# A helical minibinder on a HicB family antitoxin

The surface this binder covers has three parts: a stretch of beta sheet, neighbouring loops, and a helix bearing acidic and aromatic side chains. It belongs to the target, a bacterial HicB family antitoxin from a type II toxin-antitoxin system. The binder has 65 residues and meets it with its first and third helices.

Target sequence: MMNYKGYIGKVEFDDEQHIFVGEVINTRTVITFQGSSVKELEEEFKNSVEDYLEWCKEDGVEYEKPYSGKFNVRINPQLHQRAAVGAKMLGMSLNSFLIKSLEDELNLMHI

Starting binder sequence: SDERRLLERMADRIIAFFRKAYDADDAREAREELEAIIERLLDIESPRSIHRAMLRAFKAFIHSR

Here is the predicted structure of the unmutated complex.
């Protein structure tokens, strides 16, 4: 996946339009772009992010910082122990177990 | 026209992302706004310019939510 200023671009092929289409996946803000070549996709990706930032500046609104995928949590020590036990029971790292648990809950919420 | 069809598909992709985060009534309202932009600008602006106008309008729509 492409990365520009922390914004992550994911690309797929559109077989009806015979063109590559892209979107930023780590913001709530919708940023899309398209291109017929790697060079065009990279340029359009960069330009779409820059357009978004410029519009925020012009409109006097704070731009959305892209989600980095890293954050810190502070949890009850007993919950921490229970999570570590659960991860071990499934043969997973604590990190992978937490990711799976979050994904499962969000899928149940249809997010 | 081929240009209208391209722009309609771009609007559909913008709304597909929106539906993941917001309800169906808001998605319909947003799609109507994008359609209005296409209708207003189709014979005046390039498809690329219209796409940018749709993205900017959508940014304002989301910000108000």
């Amino acid at each position: 996946m492409m990365n520009y200023k922390g914004y992550i671009g994911k690309v797929e092929f559109d077989d009806e339009q015979h063109i590559f289409v892209g979107e930023v996946i780590n913001t709530r803000t919708v940023i899309t772009f398209q291109g017929s070549s790697v060079k065009e996709l990279e340029e359009e990706f960069k330009n779409s992010v820059e357009d978004y930032l410029e519009w925020c500046k012009e409109d006097g609104v704070e731009y959305e910082k892209p989600y980095s995928g890293k954050f810190n949590v502070r949890i009850n020590p007993q919950l921490h122990q229970r999570a570590a036990v659960g991860a071990k029971m499934l043969g997973m790292s604590l990190n992978s177990f937490l990711i799976k648990s979050l994904e499962d809950e969000l899928n149940l919420m249809h997010i | 026209s081929d240009e209208r069809r391209l722009l309609e598909r771009m609007a559909d992709r913008i709304i597909a992302f929106f539906r993941k985060a917001y309800d169906a009534d808001d998605a319909r309202e947003a799609r109507e706004e994008l359609e209005a932009i296409i209708e207003r600008l189709l014979d005046i602006e390039s498809p690329r310019s219209i796409h940018r106008a749709m993205l900017r309008a959508f940014k304002a729509f989301i910000h108000s939510r």

All structures and binding effects here are computed rather than measured, so they may be mistaken. Each mutant is made from the baseline, the best design so far, and compared with it. The starting binder is the first baseline.

## The target's helix and the loop around V30

Binder L55, in helix 3, rests against target W55. Does L55T give better affinity than the baseline has?

Prediction: No, much poorer affinity. The mutant has no reliable bound position. Threonine is shorter and more polar than leucine, and probably makes a poor partner for the tryptophan ring.

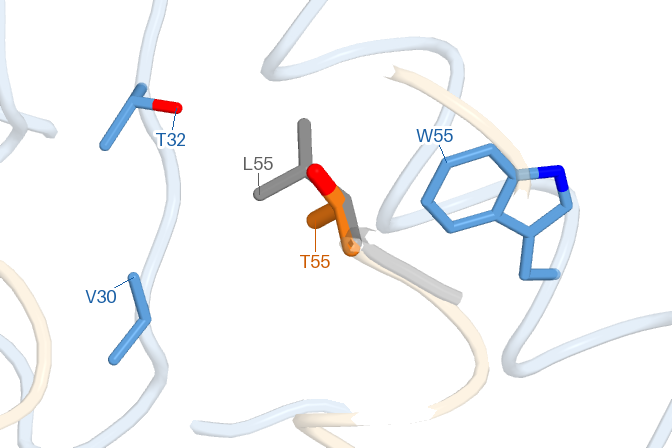
L55T laid onto the baseline pose near target V30, T32 and W55, with the old side chain gray, the new one orange and target residues blue. Here and below, any dashes link polar atoms that lie close in one sampled model; some don't hold up in repeat predictions, and the text doesn't count them.

Binder K20, in helix 1, has no lasting target contact, while F58, in helix 3, touches target V30. Is K20Q together with F58M harmful or helpful to the complex?

Prediction: Very harmful. No convincing complex forms, and the damage cannot be assigned to either mutation alone.

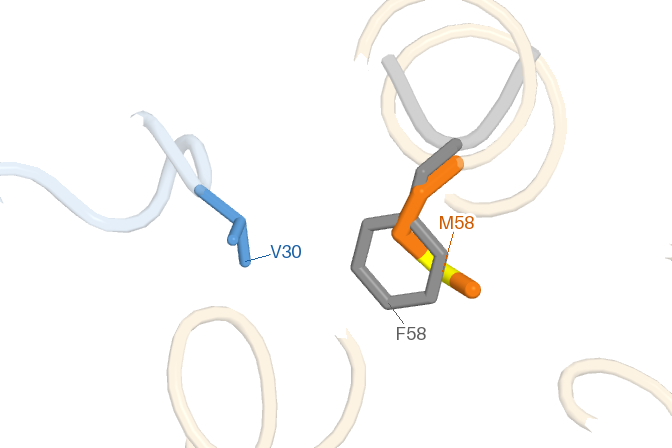
F58M laid onto the baseline pose beside target V30.

Binder R48, in helix 3, forms a salt bridge with E44 on the target's helix. Is R48H neutral as far as binding goes?

Prediction: No, it is strongly detrimental. The binder's placement becomes uncertain. Histidine is shorter than arginine and mostly uncharged, so it probably cannot maintain the salt bridge.

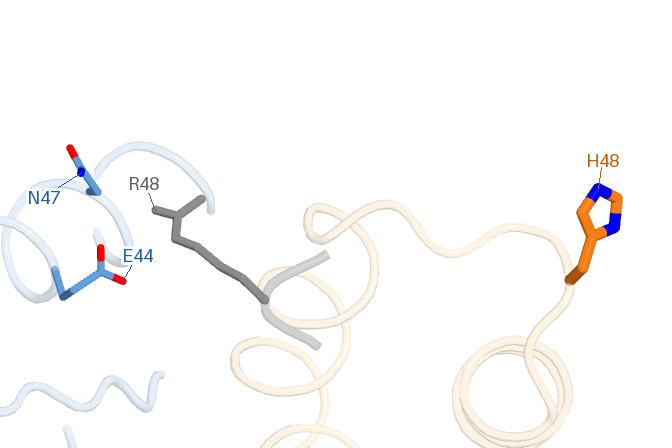
R48H laid onto the baseline pose near target E44 and N47.

Binder F17, in helix 1, lies against target V30, while I62, in helix 3, has no consistent partner. Which binds more tightly, the mutant with F17V and I62Q or the baseline?

Prediction: The mutant, by a wide margin, and it becomes the baseline. The binder shifts, with V17 touching target E23 and V30. Binder Q62 hydrogen bonds to the backbone of target R28 and V30 and also rests against V30. Binder K20 gains a salt bridge to target E23, and binder R52 adds packing against target D51. The smaller valine may let the binder settle while glutamine's amide secures the loop, but their contributions cannot be separated.

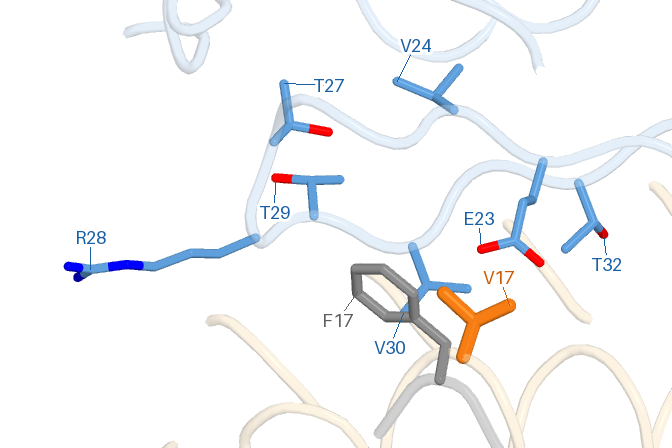
F17V with target E23, V24, T27, R28, T29, V30 and T32.

Binder F58 still contacts target V30. Does the binder bind better with F58V?

Prediction: No, much worse. There is no dependable bound arrangement to explain why. This particular baseline may need the ring's bulk to stay seated.

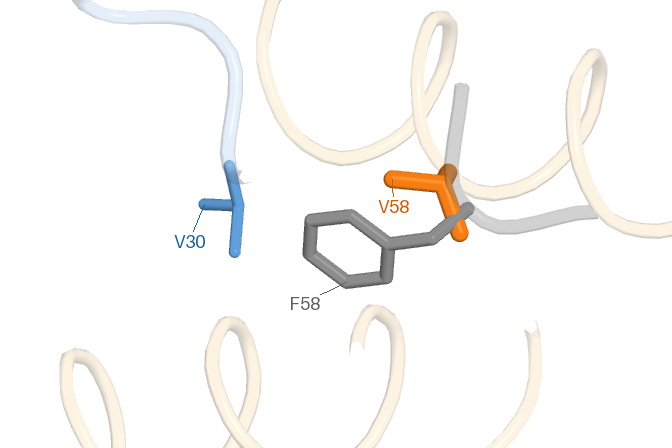
F58V beside target V30.

Binder A21, in helix 1, makes no regular contact with the target. Does A21Q give better affinity than the baseline has?

Prediction: Yes, better affinity, and the mutation is carried forward. Binder Q21 hydrogen bonds to the backbone of target T27 and lies against target R28, while binder R48 adds packing with target E44. Glutamine's length and polar tip probably let it grip a loop that alanine cannot reach.

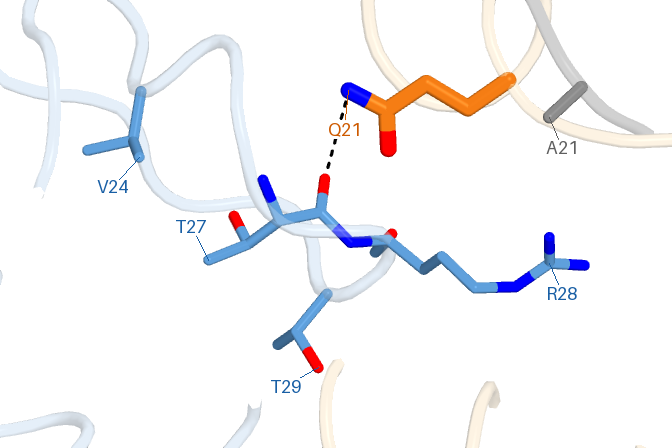
A21Q with target V24, T27, R28 and T29.

Binder L55 touches target W55. Binder Q62 bonds to the backbone of target R28 and V30 and rests against T29 and V30. Is L55I together with Q62M harmful or helpful?

Prediction: Very harmful. The mutant cannot be placed with confidence. Methionine lacks glutamine's hydrogen-bonding amide, and isoleucine branches closer to the backbone than leucine does. Either change, or both, could be responsible.

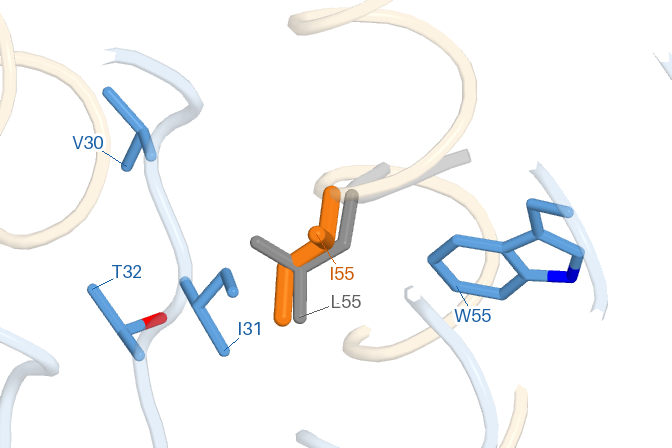
L55I laid onto the baseline pose near target V30, I31, T32 and W55.

## Across the target's helix, sheet and loop

Binder R52, in helix 3, forms a salt bridge with target D51 and lies along target D51 and W55. Is R52K a neutral change for binding?

Prediction: No, it is detrimental. Lysine keeps both interactions with target D51 but loses target W55. Binder R48 also loses its packing with target E44, though binder Q21 gains a bond to the backbone of target R28. Charge alone seems insufficient: arginine's broad, flat tip probably suits the tryptophan better.

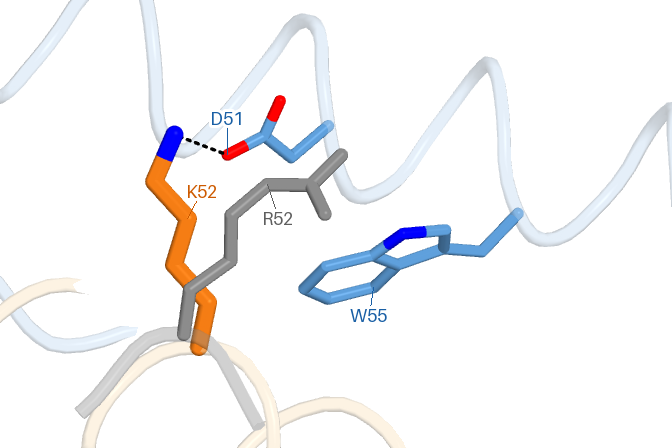
R52K with target D51 and W55.

Binder M10, in helix 1, touches Q34 on the target's sheet. Which binds more tightly, the M10L mutant or the baseline?

Prediction: The baseline, by far. Leucine still touches target Q34, and binder R13 gains a contact with target E12, so the contacts do not explain the loss.

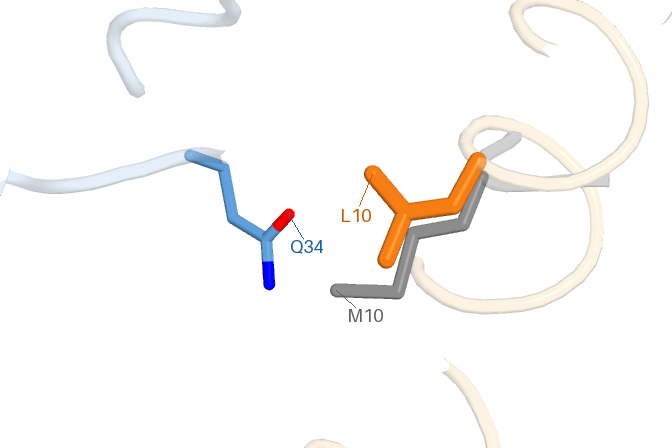
M10L beside target Q34.

Binder K59, in helix 3, sits among target T29, Y52, W55 and C56 and forms a salt bridge with target D59. Does the binder bind better with K59R?

Prediction: No, worse. Arginine keeps target Y52 and W55 but pairs with target D51 instead. Binder R56 likewise trades target D59 for D51 and E54. Binder L55 loses target W55, and binder Q62 loses its bond to target R28. The larger side chain seems to fit this niche poorly and disturb its neighbours.

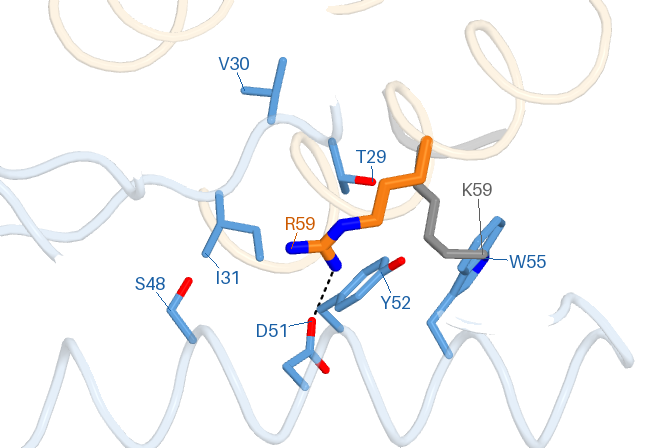
K59R with target T29, V30, I31, S48, D51, Y52 and W55.

Binder Q62 holds the backbone of target R28 and V30 and touches T29. Does Q62F give better affinity than the baseline has?

Prediction: No, much poorer affinity. Phenylalanine only grazes target R28. Binder H51 loses its hydrogen bond to target Q34, and binder R48 its packing with target E44. The likely cause is that a nonpolar ring cannot replace the amide's bonds to the loop.

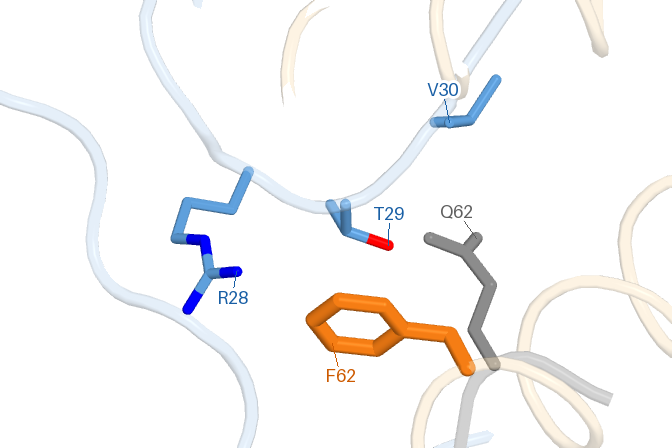
Q62F with target R28, T29 and V30.

Binder M10 contacts target Q34, while binder H51, in helix 3, hydrogen bonds to target T32 and Q34. Is M10A together with H51F harmful or helpful?

Prediction: Very harmful. No trustworthy bound position emerges. Alanine has little reach and phenylalanine cannot make histidine's hydrogen bonds, so either could loosen the hold on this strand.

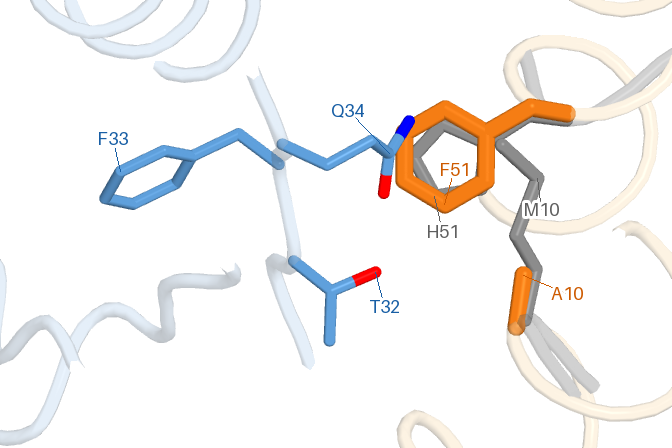
H51F and M10A laid onto the baseline pose near target T32, F33 and Q34.

## The target's acidic patches and V30

Binder R9, early in helix 1, forms salt bridges with target D14 and E16 and lies against E16 and Q17. Is R9G neutral as far as binding goes?

Prediction: Yes, roughly neutral, and the baseline keeps R9. Glycine only brushes target Q17, but that residue gains a backbone hydrogen bond from binder R5 and a hydrogen bond from binder R13. Binder R48 loses its packing with target E44. The new bonds may compensate, or the salt bridges may contribute little.

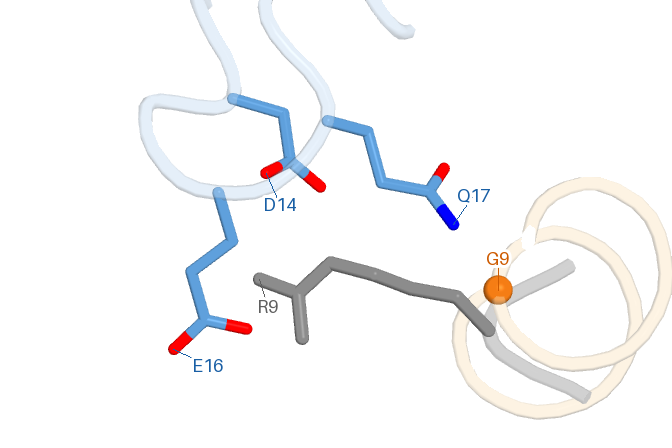
R9G with target D14, E16 and Q17.

Binder R48 lies against target E44 and pairs with its charge. Which binds more tightly, the R48Y mutant or the baseline?

Prediction: The baseline, by a wide margin. The mutant has no well-defined place on the target. Tyrosine offers bulk without charge, which suggests, as histidine does, that this site needs a long, positive side chain.

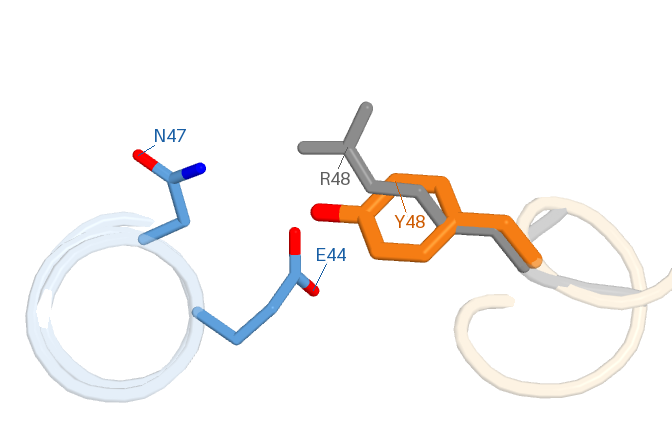
R48Y laid onto the baseline pose near target E44 and N47.

Binder R9 reaches target D14, E16 and Q17. Does the binder bind better with R9F?

Prediction: No, much worse. The complex becomes too uncertain to read. Lost salt bridges alone are an unlikely cause, since glycine is tolerated. More plausibly, a bulky nonpolar ring is ill suited to this acidic patch.

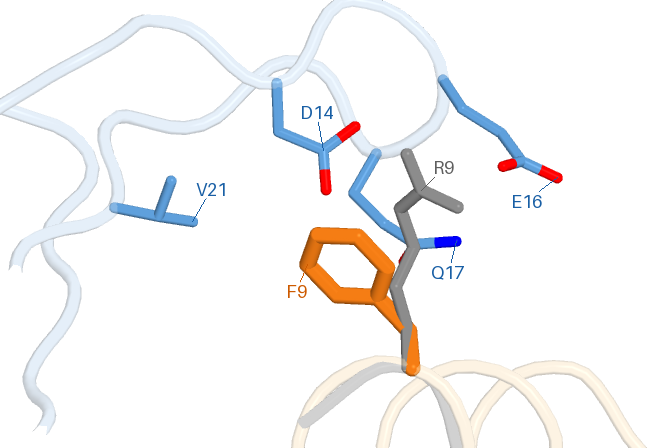
R9F laid onto the baseline pose near target D14, E16, Q17 and V21.

Binder F58 rests against target V30 in the present baseline, which carries F17V, I62Q and A21Q. Does F58V give better affinity than this baseline has?

Prediction: Yes, better affinity, and the mutant becomes the baseline. Valine keeps the contact with target V30. Binder I14 now reaches target T32, binder F18 reaches target V30, and binder Q21 bonds to the backbone of target R28. Packing is lost between binder R48 and target E44, and between binder Q62 and target V30.

The same mutation fares much worse in the earlier baseline, which differs only in lacking A21Q. Perhaps Q21 steadies the binder enough that removing the ring lets helix 1 move closer.

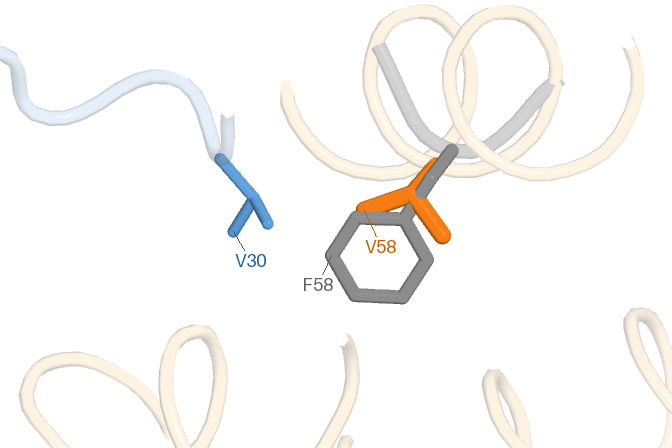
F58V beside target V30.

In this baseline, binder R9 touches target D14, E16 and Q17, with salt bridges to both acids. Is R9G harmful or helpful here?

Prediction: Neither; it is roughly neutral, and R9 stays. Glycine again makes only slight contact with target Q17, and the backbone hydrogen bond from binder R5 to that residue reappears, possibly offsetting the lost salt bridges.

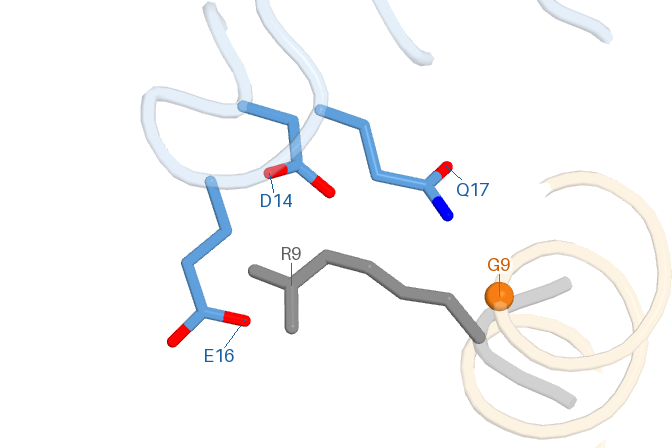
R9G with target D14, E16 and Q17.

## The whole interface

The best design carries F17V, A21Q, F58V and I62Q. It is predicted to bind far better than the starting binder, and its interface is modelled with confidence.

Final binder sequence: SDERRLLERMADRIIAVFRKQYDADDAREAREELEAIIERLLDIESPRSIHRAMLRAVKAFQHSR

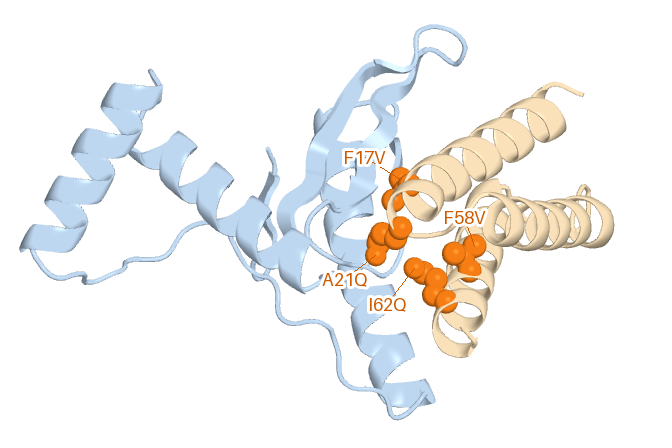
The final complex, with the target pale blue, the binder pale orange and the side chains that differ from the start as orange spheres.

At the target's loop, the predictions favor glutamines at binder positions 21 and 62, whose amides reach the backbone of target R28 and V30. Nonpolar binder residues I14, V17, F18, L55 and V58 surround target V30, and binder K20 pairs with target E23 nearby. Valine at 17 is favored as part of a pair with Q62, and valine at 58 only with Q21 present.

Along the target's helix, they favor positive side chains of particular shapes: binder R48 for target E44, binder R52 for target D51, and binder K59 for target D59 and the adjacent rings. Leucine at binder position 55 suits target W55. On the sheet, they favor keeping binder M10 against target Q34, and probably binder H51 for its hydrogen bonds, although H51 is never changed alone.

The predictions argue against exchanging arginine and lysine at binder positions 52 and 59, removing the charge at 48, or placing threonine at 55, leucine at 10 or phenylalanine at 62. Binder position 9 can give up its salt bridges at little predicted cost, but phenylalanine is strongly disfavored there.